The target is a DUF3293 domain-containing protein from Corallococcus, possibly just one domain of it: MRDARRTTLHAAFKATGYVVRPHPLVGGRKHVLRVDALHPDLDAALAAHGFTTWAFLTAWNPRAHSRPLRTNARLQRRLLTLLEAQGHPSVSAVGVAEDRRWFEESLFVPGLSRDEALRMGHLFDQEAVLWGAVGGAAELVMCREPARS

The starting binder is a nanobody (VHH) of 124 residues: EVQLVESGGGLVQPGGSLRLSCAASGRTFSDYTTGWYRQAPGKGRELVAGINKSGDIAGYADSVKGRFTISRDNAKNTLYLQMNSLRPEDTAVYYCAFGYSGRSLDDPDAWEYWGQGTLVTVSS

The two are predicted to dock like this:
Amino acid sequence: MRDARRTTLHAAFKATGYVVRPHPLVGGRKHVLRVDALHPDLDAALAAHGFTTWAFLTAWNPRAHSRPLRTNARLQRRLLTLLEAQGHPSVSAVGVAEDRRWFEESLFVPGLSRDEALRMGHLFDQEAVLWGAVGGAAELVMCREPARS
Amino acid sequence: EVQLVESGGGLVQPGGSLRLSCAASGRTFSDYTTGWYRQAPGKGRELVAGINKSGDIAGYADSVKGRFTISRDNAKNTLYLQMNSLRPEDTAVYYCAFGYSGRSLDDPDAWEYWGQGTLVTVSS
């Protein structure tokens, strides 16, 4: 029997706009990413800088439970610090619900591999991360599927 | 360590306009999503609008969409609500809200800080 909470979360993630703010590493313009979509302008900008992969992730609200803002800020600083220590640049980003009734501060990380993105998602107890190969469709990668392994 | 002071409320006729302001003290205003809520007599608090920290993404309650505009000026640490085409059902105490934690904007528990409110009365 399917987990109704997981099905609801998956649908919400697919409906989400993943907004990457203007930055030189992404061609100096805003991008709105979507699960299962191609993003040719983003791909071209990333390729021009030699990147082959990317991730969109956050440390906010582990396990999809609301946390105090100070807790979320601390978790996001830890994520930034870990990415910097591993030599990964990051670009300011935000997840936005289709009805615009939900925002979640996030990071776009050029050059992050799928395994690295999953590891960060596990470390910060995230339900999912968004990942892609340059030239490929954006993939929603579920981090919390222990019953399937 | 964040204080929020609303202003701009008052009595206005139906069809009129008001602009509410929320002055924030503290050095962290620009780090947070902010919003407006309202509470009519005998009702719970309800979302009016929310705006992300950069000011480029906003969400609105259906009842005010197209009539109200949320904006912010991070250099002045000020949140605004432009209210046009006001109706008697818009009568409420309006609160600014700060410190959004990433739950639904509609959830009052998603917000850590609240102003004291400013009364808007829409009446003939």
């Amino acid at each position: 029997m399917r987990d109704a909470r997981r099905t609801t979360l998956h649908a919400a993630f697919k409906a989400t706009g993943y907004v990457v703010r203007p930055h030189p590493l992404v061609g100096g313009r805003k991008h709105v990413l979507r699960v299962d979509a191609l993003h040719p302008d983003l791909d071209a900008a990333l390729a021009a800088h030699g990147f082959t992969t990317w991730a969109f992730l956050t440390a906010w609200n582990p396990r999809a439970h609301s946390r105090p803002l100070r807790t979320n800020a601390r978790l996001q600083r830890r994520l930034l610090t870990l990415l910097e220590a591993q030599g990964h640049p990051s670009v300011s980003a935000v997840g936005v619900a289709e009805d615009r009734r939900w925002f979640e501060e996030s990071l776009f990380v050029p050059g992050l591999s799928r395994d690295e993105a999953l590891r960060m998602g596990h470390l910060f107890d995230q339900e999912a991360v968004l990942w892609g190969a340059v030239g490929g469709a954006a993939e929603l990668v579920m981090c919390r599927e222990p019953a399937r392994s | 360590e964040v204080q929020l002071v609303e202003s701009g409320g008052g009595l206005v006729q139906p069809g009129g306009s008001l602009r509410l302001s929320c002055a924030a003290s503290g050095r962290t205003f620009s780090d947070y999503t902010t919003g407006w809520y309202r509470q009519a007599p005998g009702k719970g608090r309800e979302l009016v609008a929310g705006i992300n920290k950069s000011g480029d993404i906003a969400g609105y309650a259906d009842s005010v969409k197209g009539r109200f505009t949320i904006s912010r000026d991070n250099a002045k640490n000020t949140l605004y609500l432009q209210m046009n085409s006001l109706r008697p059902e818009d009568t409420a105490v309006y609160y600014c809200a700060f410190g959004y934690s990433g739950r639904s904007l509609d959830d009052p528990d998603a917000w850590e800080y609240w102003g004291q409110g400013t009364l808007v009365t829409v009446s003939s």

The site combines strand residues, notably target Phe103 and Glu105, with loops bearing target Arg21, Ser66 and Arg101 and a helix bearing target Leu69. All three of the nanobody's binding loops, CDR1, CDR2 and CDR3, gather around target Phe103, while binder aspartates pair with the two arginines. Numbering runs sequentially along each chain and follows no antibody scheme. Every structure and outcome described here is computed, not measured.

Each mutant is built on the current lead and compared with it, beginning with the starting binder.

What does Ile51Tyr + Ser104Glu do to the starting binder?

Prediction: The effect is strongly negative. Binder Ile51 in CDR2 only grazes target Phe103, and Ser104 in CDR3 only grazes target Arg101 and Trp102. The mutant has no reliable modelled pose. A larger ring or a new charge may be hard to accommodate, but the two substitutions cannot be judged separately.

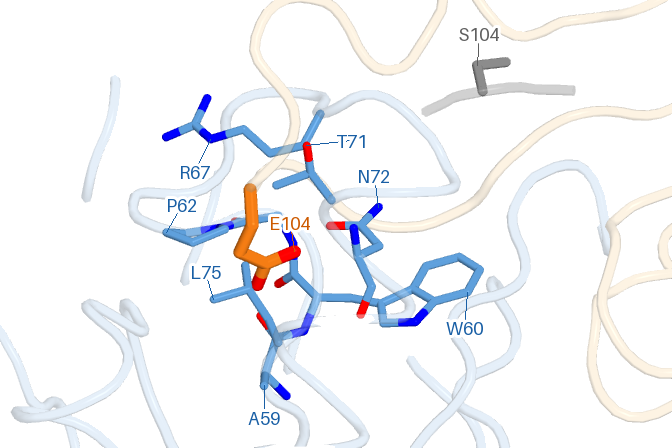
Ser104Glu is overlaid on the earlier pose near target Trp60, Asn61 and Arg67, with the old side chain gray, the new one orange and target residues blue. Only one of the repeated predictions is pictured each time, with dashes for its possible hydrogen bonds; a bond that most other predictions lack is treated as absent in the text.

How does Tyr100Arg + Asp106Gly, both in CDR3, fare?

Prediction: It is very harmful, and the binder can no longer be placed with confidence. In the current lead, Tyr100 lies against target Phe103 and hydrogen-bonds to its backbone, while Asp106 forms a salt bridge with target Arg101. Adding a positive charge and removing a negative one plausibly suits this arginine-rich surface poorly.

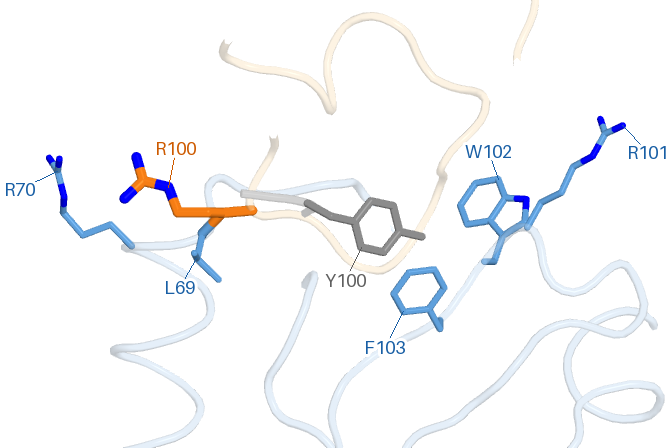
Tyr100Arg is shown with target Leu69, Arg70, Arg101 and Phe103.

What about Ile51Thr + Ser104Gly?

Prediction: The pair is harmless but brings no gain, so it is not kept. Both smaller residues stay at the fringe of the interface. Elsewhere, binder Ala58 gains a backbone hydrogen bond to target Arg100, while binder Lys53 loses its salt bridge to target Glu105. Neither original side chain appears essential.

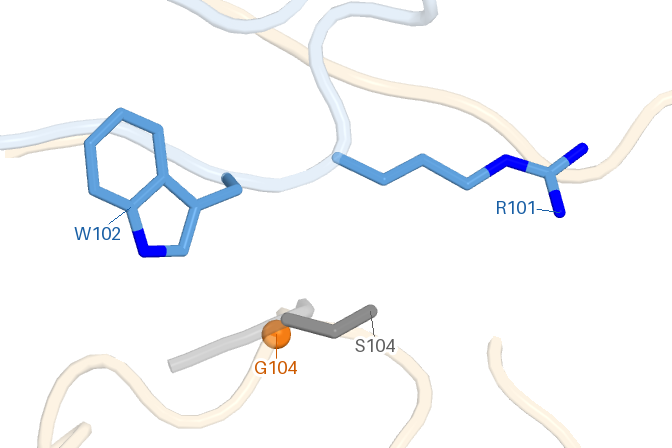
Ser104Gly appears beside target Arg101 and Trp102.

What follows from Gly50Ile + Gly59Asp in CDR2?

Prediction: The effect is strongly negative. Both glycines make only glancing contact with target Phe103, as Gly59 also does with target Arg100, yet no dependable complex emerges once they are replaced. Glycine fits tight spaces and permits unusual backbone angles, either of which might matter here.

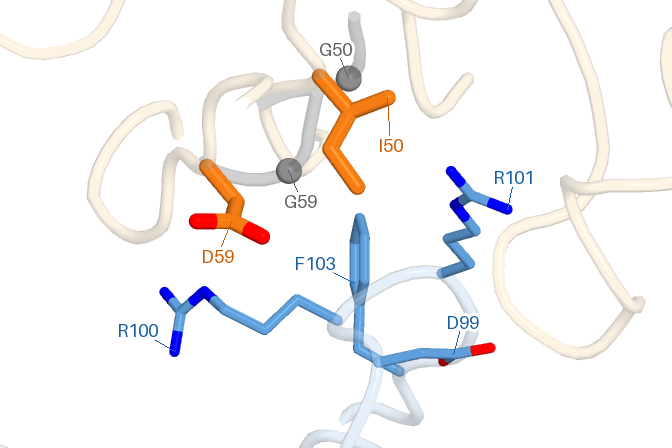
Gly50Ile and Gly59Asp are drawn with target Asp99, Arg100, Arg101 and Phe103.

How does CDR3 take Ser101Thr + Leu105Trp?

Prediction: The combination is harmful. Binder Ser101 hydrogen-bonds to target Ser66, whereas threonine rests against target Arg67 and Pro68. Tryptophan keeps the leucine's packing and adds target Trp102, but its hydrogen bond to target Arg101 no longer joins backbone to backbone. CDR2 also loses polar contacts with target Arg21 and Glu105, which may outweigh the extra packing.

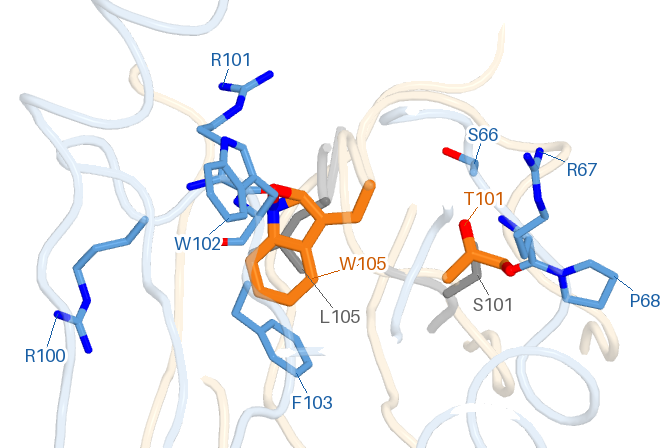
Ser101Thr and Leu105Trp are shown among target Ser66, Pro68, Arg101, Trp102 and Phe103.

And if the mutant is Thr33Ile + Ser101Thr?

Prediction: The effect is neutral, and the starting binder remains the current lead. Isoleucine in CDR1 covers target Phe103 as Thr33 does. Binder Thr101 now meets target Trp60 and Phe103, perhaps making up in packing for the serine's lost hydrogen bonds.

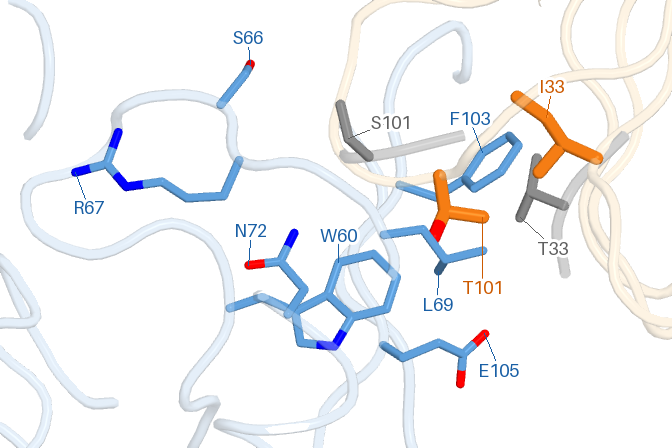
Thr33Ile and Ser101Thr appear with target Trp60, Ser66, Asn72 and Phe103.

What does Ile57Glu do on its own?

Prediction: It is helpful, and this mutant becomes the current lead. The CDR2 isoleucine lies against target Val19, Val96 and Phe103. Glutamate preserves that packing and adds salt bridges to target Lys30 and Arg100. Its carbon stem apparently serves the hydrophobic patch while its charged tip reaches the basic rim. The gain comes despite losses elsewhere, including the salt bridge from binder Lys53 to target Glu105.

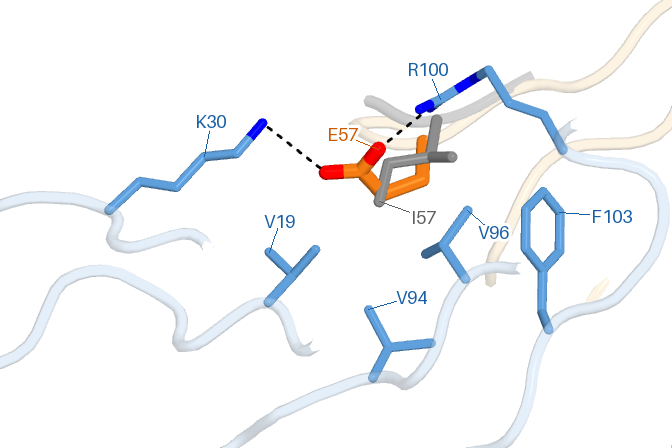
Ile57Glu is shown with target Val19, Lys30, Val96, Arg100 and Phe103.

With Glu57 in place, what comes of Ser54Asp + Leu105Phe?

Prediction: The pair is harmless, without enough difference to be carried forward. At binder position 54, a hydrogen bond to target Arg21 becomes a salt bridge, but the new acid also sits near target Glu105, so repulsion may offset attraction. Binder Phe105 reproduces the leucine's backbone bond to target Arg101 and its packing against target Arg101 and Phe103.

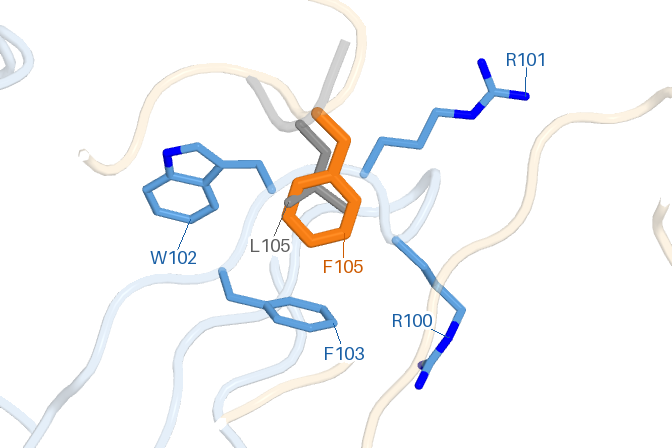
Leu105Phe is drawn beside target Arg100, Arg101, Trp102 and Phe103.

How does Gly59Ser + Arg103Pro compare?

Prediction: The effect is strongly negative. Serine gains packing and a hydrogen bond with target Arg100, but proline largely gives up the arginine's contact with target Ser66. Neighbouring binder Gly102 trades its backbone bond to target Trp102 for one to target Ser66. Proline's rigid backbone may reshape CDR3, although losing Gly59 could also be costly.

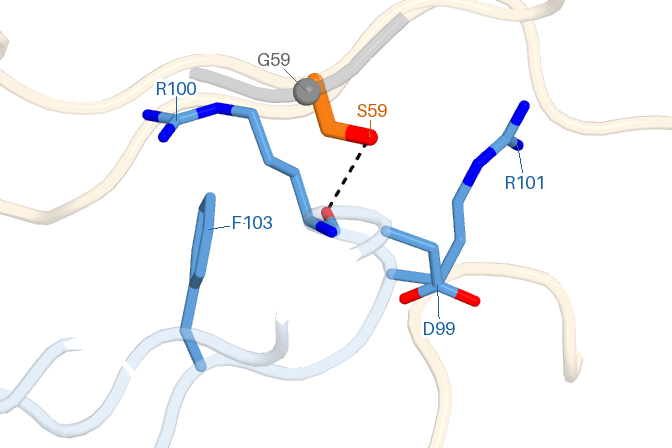
Gly59Ser appears with target Asp99, Arg100, Arg101 and Phe103.

What happens with Gly50Val + Gly102Tyr?

Prediction: This mutant is harmful. Valine gains contact with target Arg101 and Phe103, and tyrosine leans on target Trp102 in place of the glycine's backbone hydrogen bond. The whole pose shifts, and binder Tyr60 loses its backbone bond to target Arg101. The added bulk seems to fit only by displacing the binder.

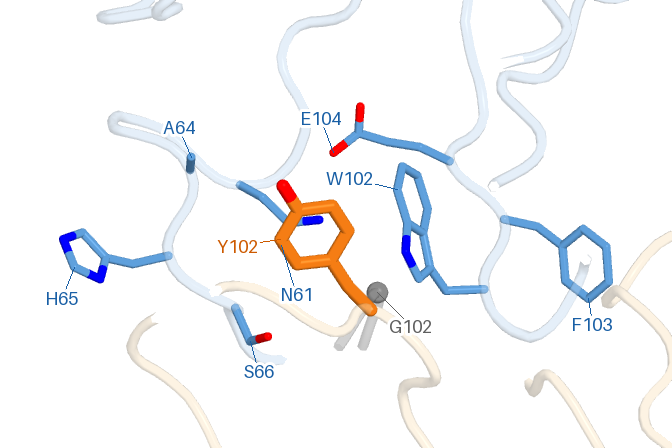
Gly102Tyr is shown among target Asn61, Ser66, Trp102 and Phe103.

What is the effect of Lys53Tyr + Glu112Trp?

Prediction: It is strongly negative. In the current lead, Lys53 in CDR2 lies along target Glu105, and Glu112 in CDR3 hydrogen-bonds to the backbone of target Leu69. Large aromatic rings may be poor replacements for these flexible, charged side chains, but the mutant's pose is too uncertain to show why.

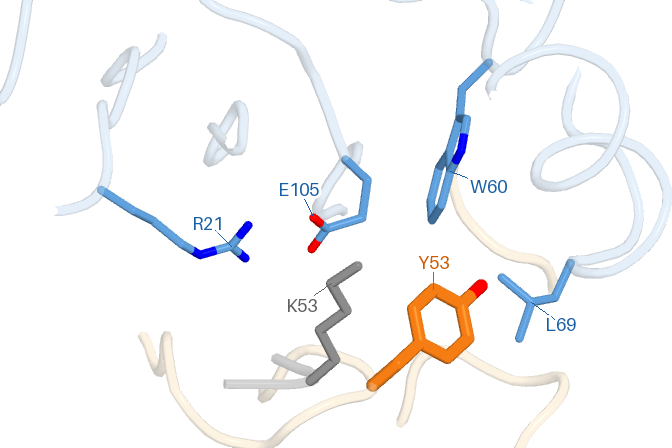
Lys53Tyr is drawn with target Arg21, Trp60, Leu69 and Glu105.

Where does Lys53Arg + Gly99Asp leave the design?

Prediction: The pair is harmful. Arginine keeps the positive charge but loses most of the lysine's contact with target Glu105, so matching charge need not mean matching fit. Binder Asp99 in CDR3 hardly reaches target Leu69, like the glycine before it, and may add a charge with no partner.

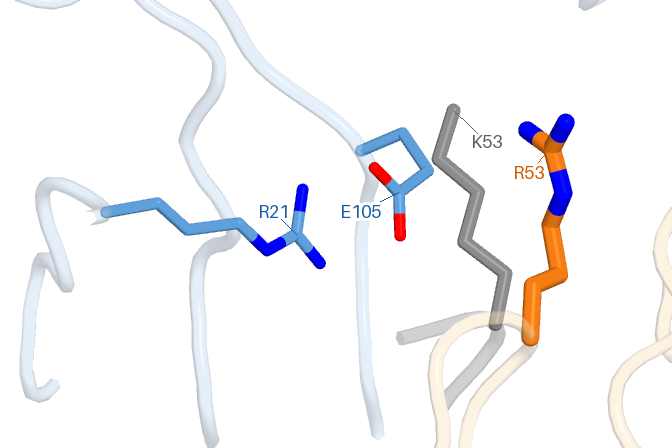
Lys53Arg appears with target Arg21 and Glu105.

How does CDR2 respond to Gly50Arg + Asn52Thr?

Prediction: The substitutions are very harmful together, leaving no trustworthy pose. Binder Asn52 normally sits against target Phe103, with Gly50 just at the edge of contact. A long, positive side chain may crowd this spot, though branched threonine could also disturb the packing.

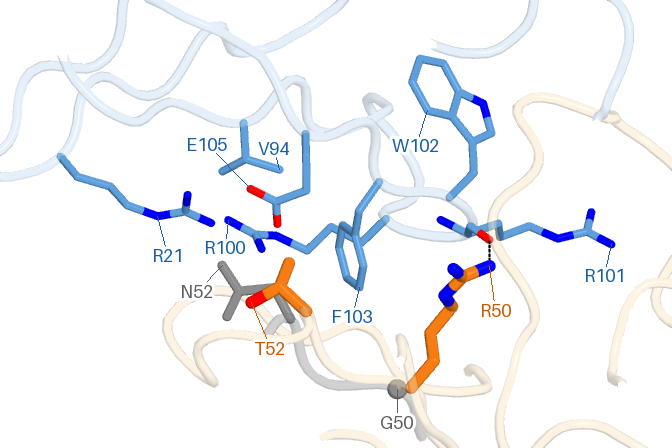
Gly50Arg and Asn52Thr are shown with target Arg21, Arg100, Arg101 and Phe103.

What do two arginines, Gly59Arg + Glu112Arg, bring?

Prediction: Their effect is strongly negative, and the modelled placement is unreliable. Binder Gly59 lies near target Arg100, where another positive charge could be repelled. An arginine side chain also cannot accept a hydrogen bond, as binder Glu112 presumably does from the backbone of target Leu69.

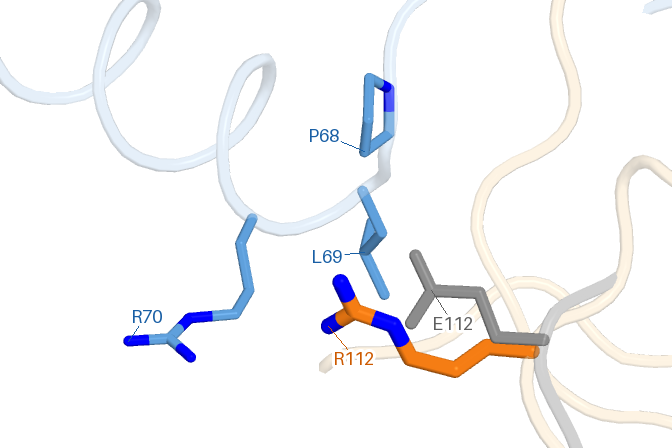
Glu112Arg is overlaid on the earlier pose near target Pro68, Leu69 and Arg70.

What does the single substitution Arg103Tyr do?

Prediction: The effect is negative. Both the old and new CDR3 side chains rest on target Ser66, and binder Lys53 even recovers its salt bridge to target Glu105. The contacts do not explain this result.

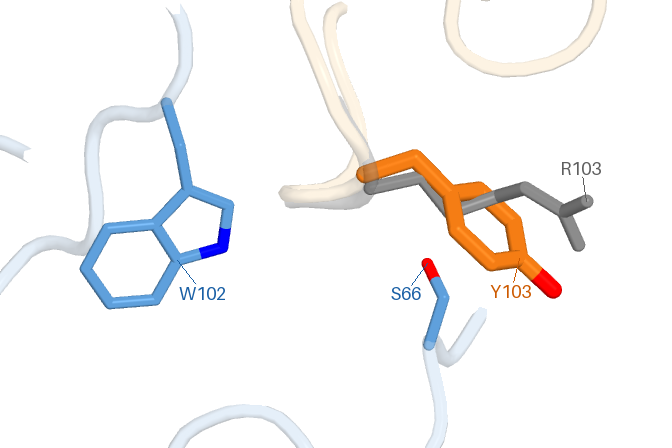
Arg103Tyr is drawn beside target Ser66 and Trp102.

How does Ser54Asp + Ser101Glu turn out?

Prediction: The effect is positive, and both substitutions join Glu57 in the current lead. Binder Asp54 turns a hydrogen bond with target Arg21 into a salt bridge, and binder Lys53 again pairs with target Glu105. Binder position 101 leaves target Ser66 and Pro68 to lie against target Trp60, Phe103 and Glu104, while binder Tyr100 moves from target Phe103 to Leu69.

Glu101 forms no salt bridge, so its reach may matter more than its charge. Ser54Asp brings no gain alongside Leu105Phe, which hints that Glu101 contributes, but neither substitution is tested alone.

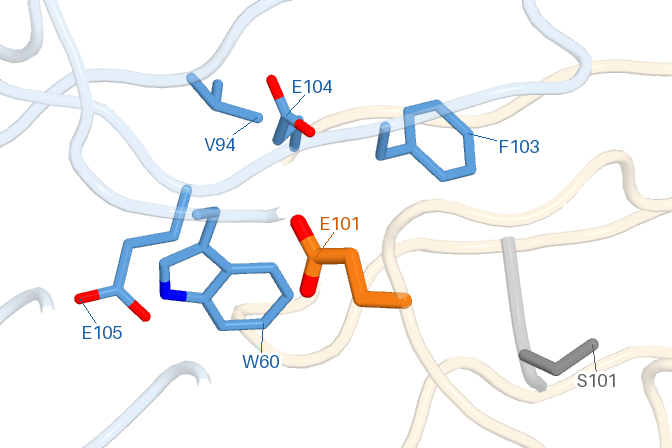
Ser101Glu is shown with target Trp60, Phe103 and Glu104, the old binder overlaid on the new pose.

On that background, what does Tyr100Ala + Glu112Asp do?

Prediction: The pair is helpful, and the mutant becomes the current lead. Alanine touches target Leu69 just as the tyrosine does, and neither acid at binder position 112 holds a steady target contact. Binder Tyr32 returns to target Leu69, while some CDR3 packing against target Ser66 and Arg101 is lost. The ring at position 100 may be dispensable once it has left target Phe103, but the contacts do not clearly account for the gain.

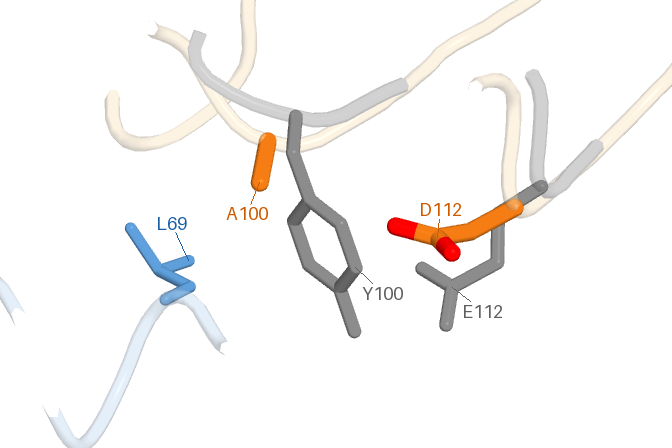
Tyr100Ala and Glu112Asp appear with target Leu69.

What results from Gly50Lys + Ala58Phe?

Prediction: The effect is strongly negative, so the current lead stands. Binder Gly50 skims target Phe103, and the backbone of Ala58 hydrogen-bonds to target Arg100. With both enlarged, no convincing pose is found. Crowding would fit the other mutants at position 50, though each carries a second substitution.

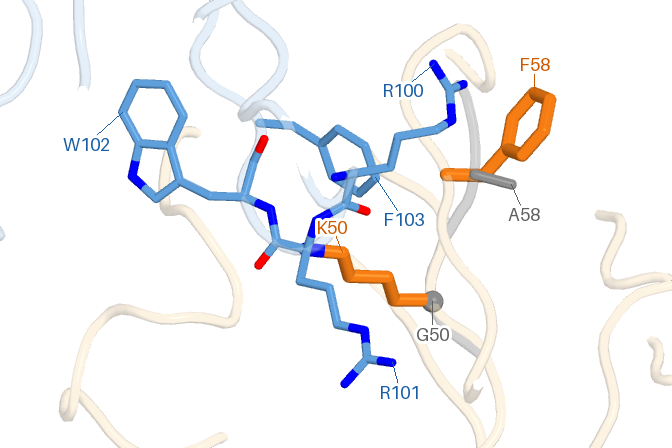
Gly50Lys and Ala58Phe are overlaid on the earlier pose near target Arg100, Arg101, Trp102 and Phe103.

The best design overall carries Ser54Asp + Ile57Glu + Tyr100Ala + Ser101Glu + Glu112Asp. Relative to the starting binder, the predicted effect is strongly positive, and the interface is modelled with confidence.

Its sequence is: EVQLVESGGGLVQPGGSLRLSCAASGRTFSDYTTGWYRQAPGKGRELVAGINKDGDEAGYADSVKGRFTISRDNAKNTLYLQMNSLRPEDTAVYYCAFGAEGRSLDDPDAWDYWGQGTLVTVSS

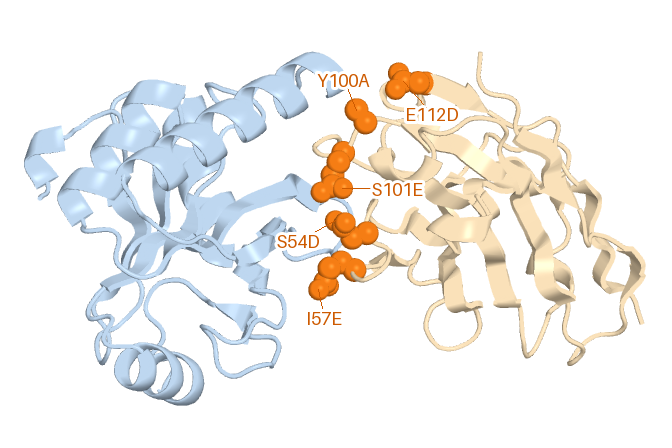
The whole final complex shows the target in pale blue and the binder in pale orange, with side chains that differ from the start as orange spheres.

What does this target want from a binder?

The predictions favor close packing around target Phe103, supplied by binder Thr33, Asn52, Glu57, Glu101 and Leu105, with acids facing the surrounding basic residues. Binder Asp54 and Asp56 pair with target Arg21, Glu57 with target Lys30 and Arg100, and Asp106 with target Arg101. Of these, only Glu57 has its benefit isolated. Binder Lys53 provides the opposite charge for target Glu105.

The favored design also makes backbone hydrogen bonds from binder Ala58, Tyr60, Gly102 and Leu105 to the target stretch from Arg100 to Phe103, and covers target Leu69 with Tyr32 and a small Ala100. In the pairs tested, the binder tolerates isoleucine at 33, phenylalanine at 105 and smaller residues at 51 and 104.

The predictions disfavor every mutant that replaces binder Gly50, Gly59, Gly102, Lys53 or Arg103, and every one that adds positive charge. Most of that evidence comes from paired substitutions, so individual blame is uncertain. On balance, they favor leaving those glycines in place and putting acids where they can reach a basic partner without giving up packing.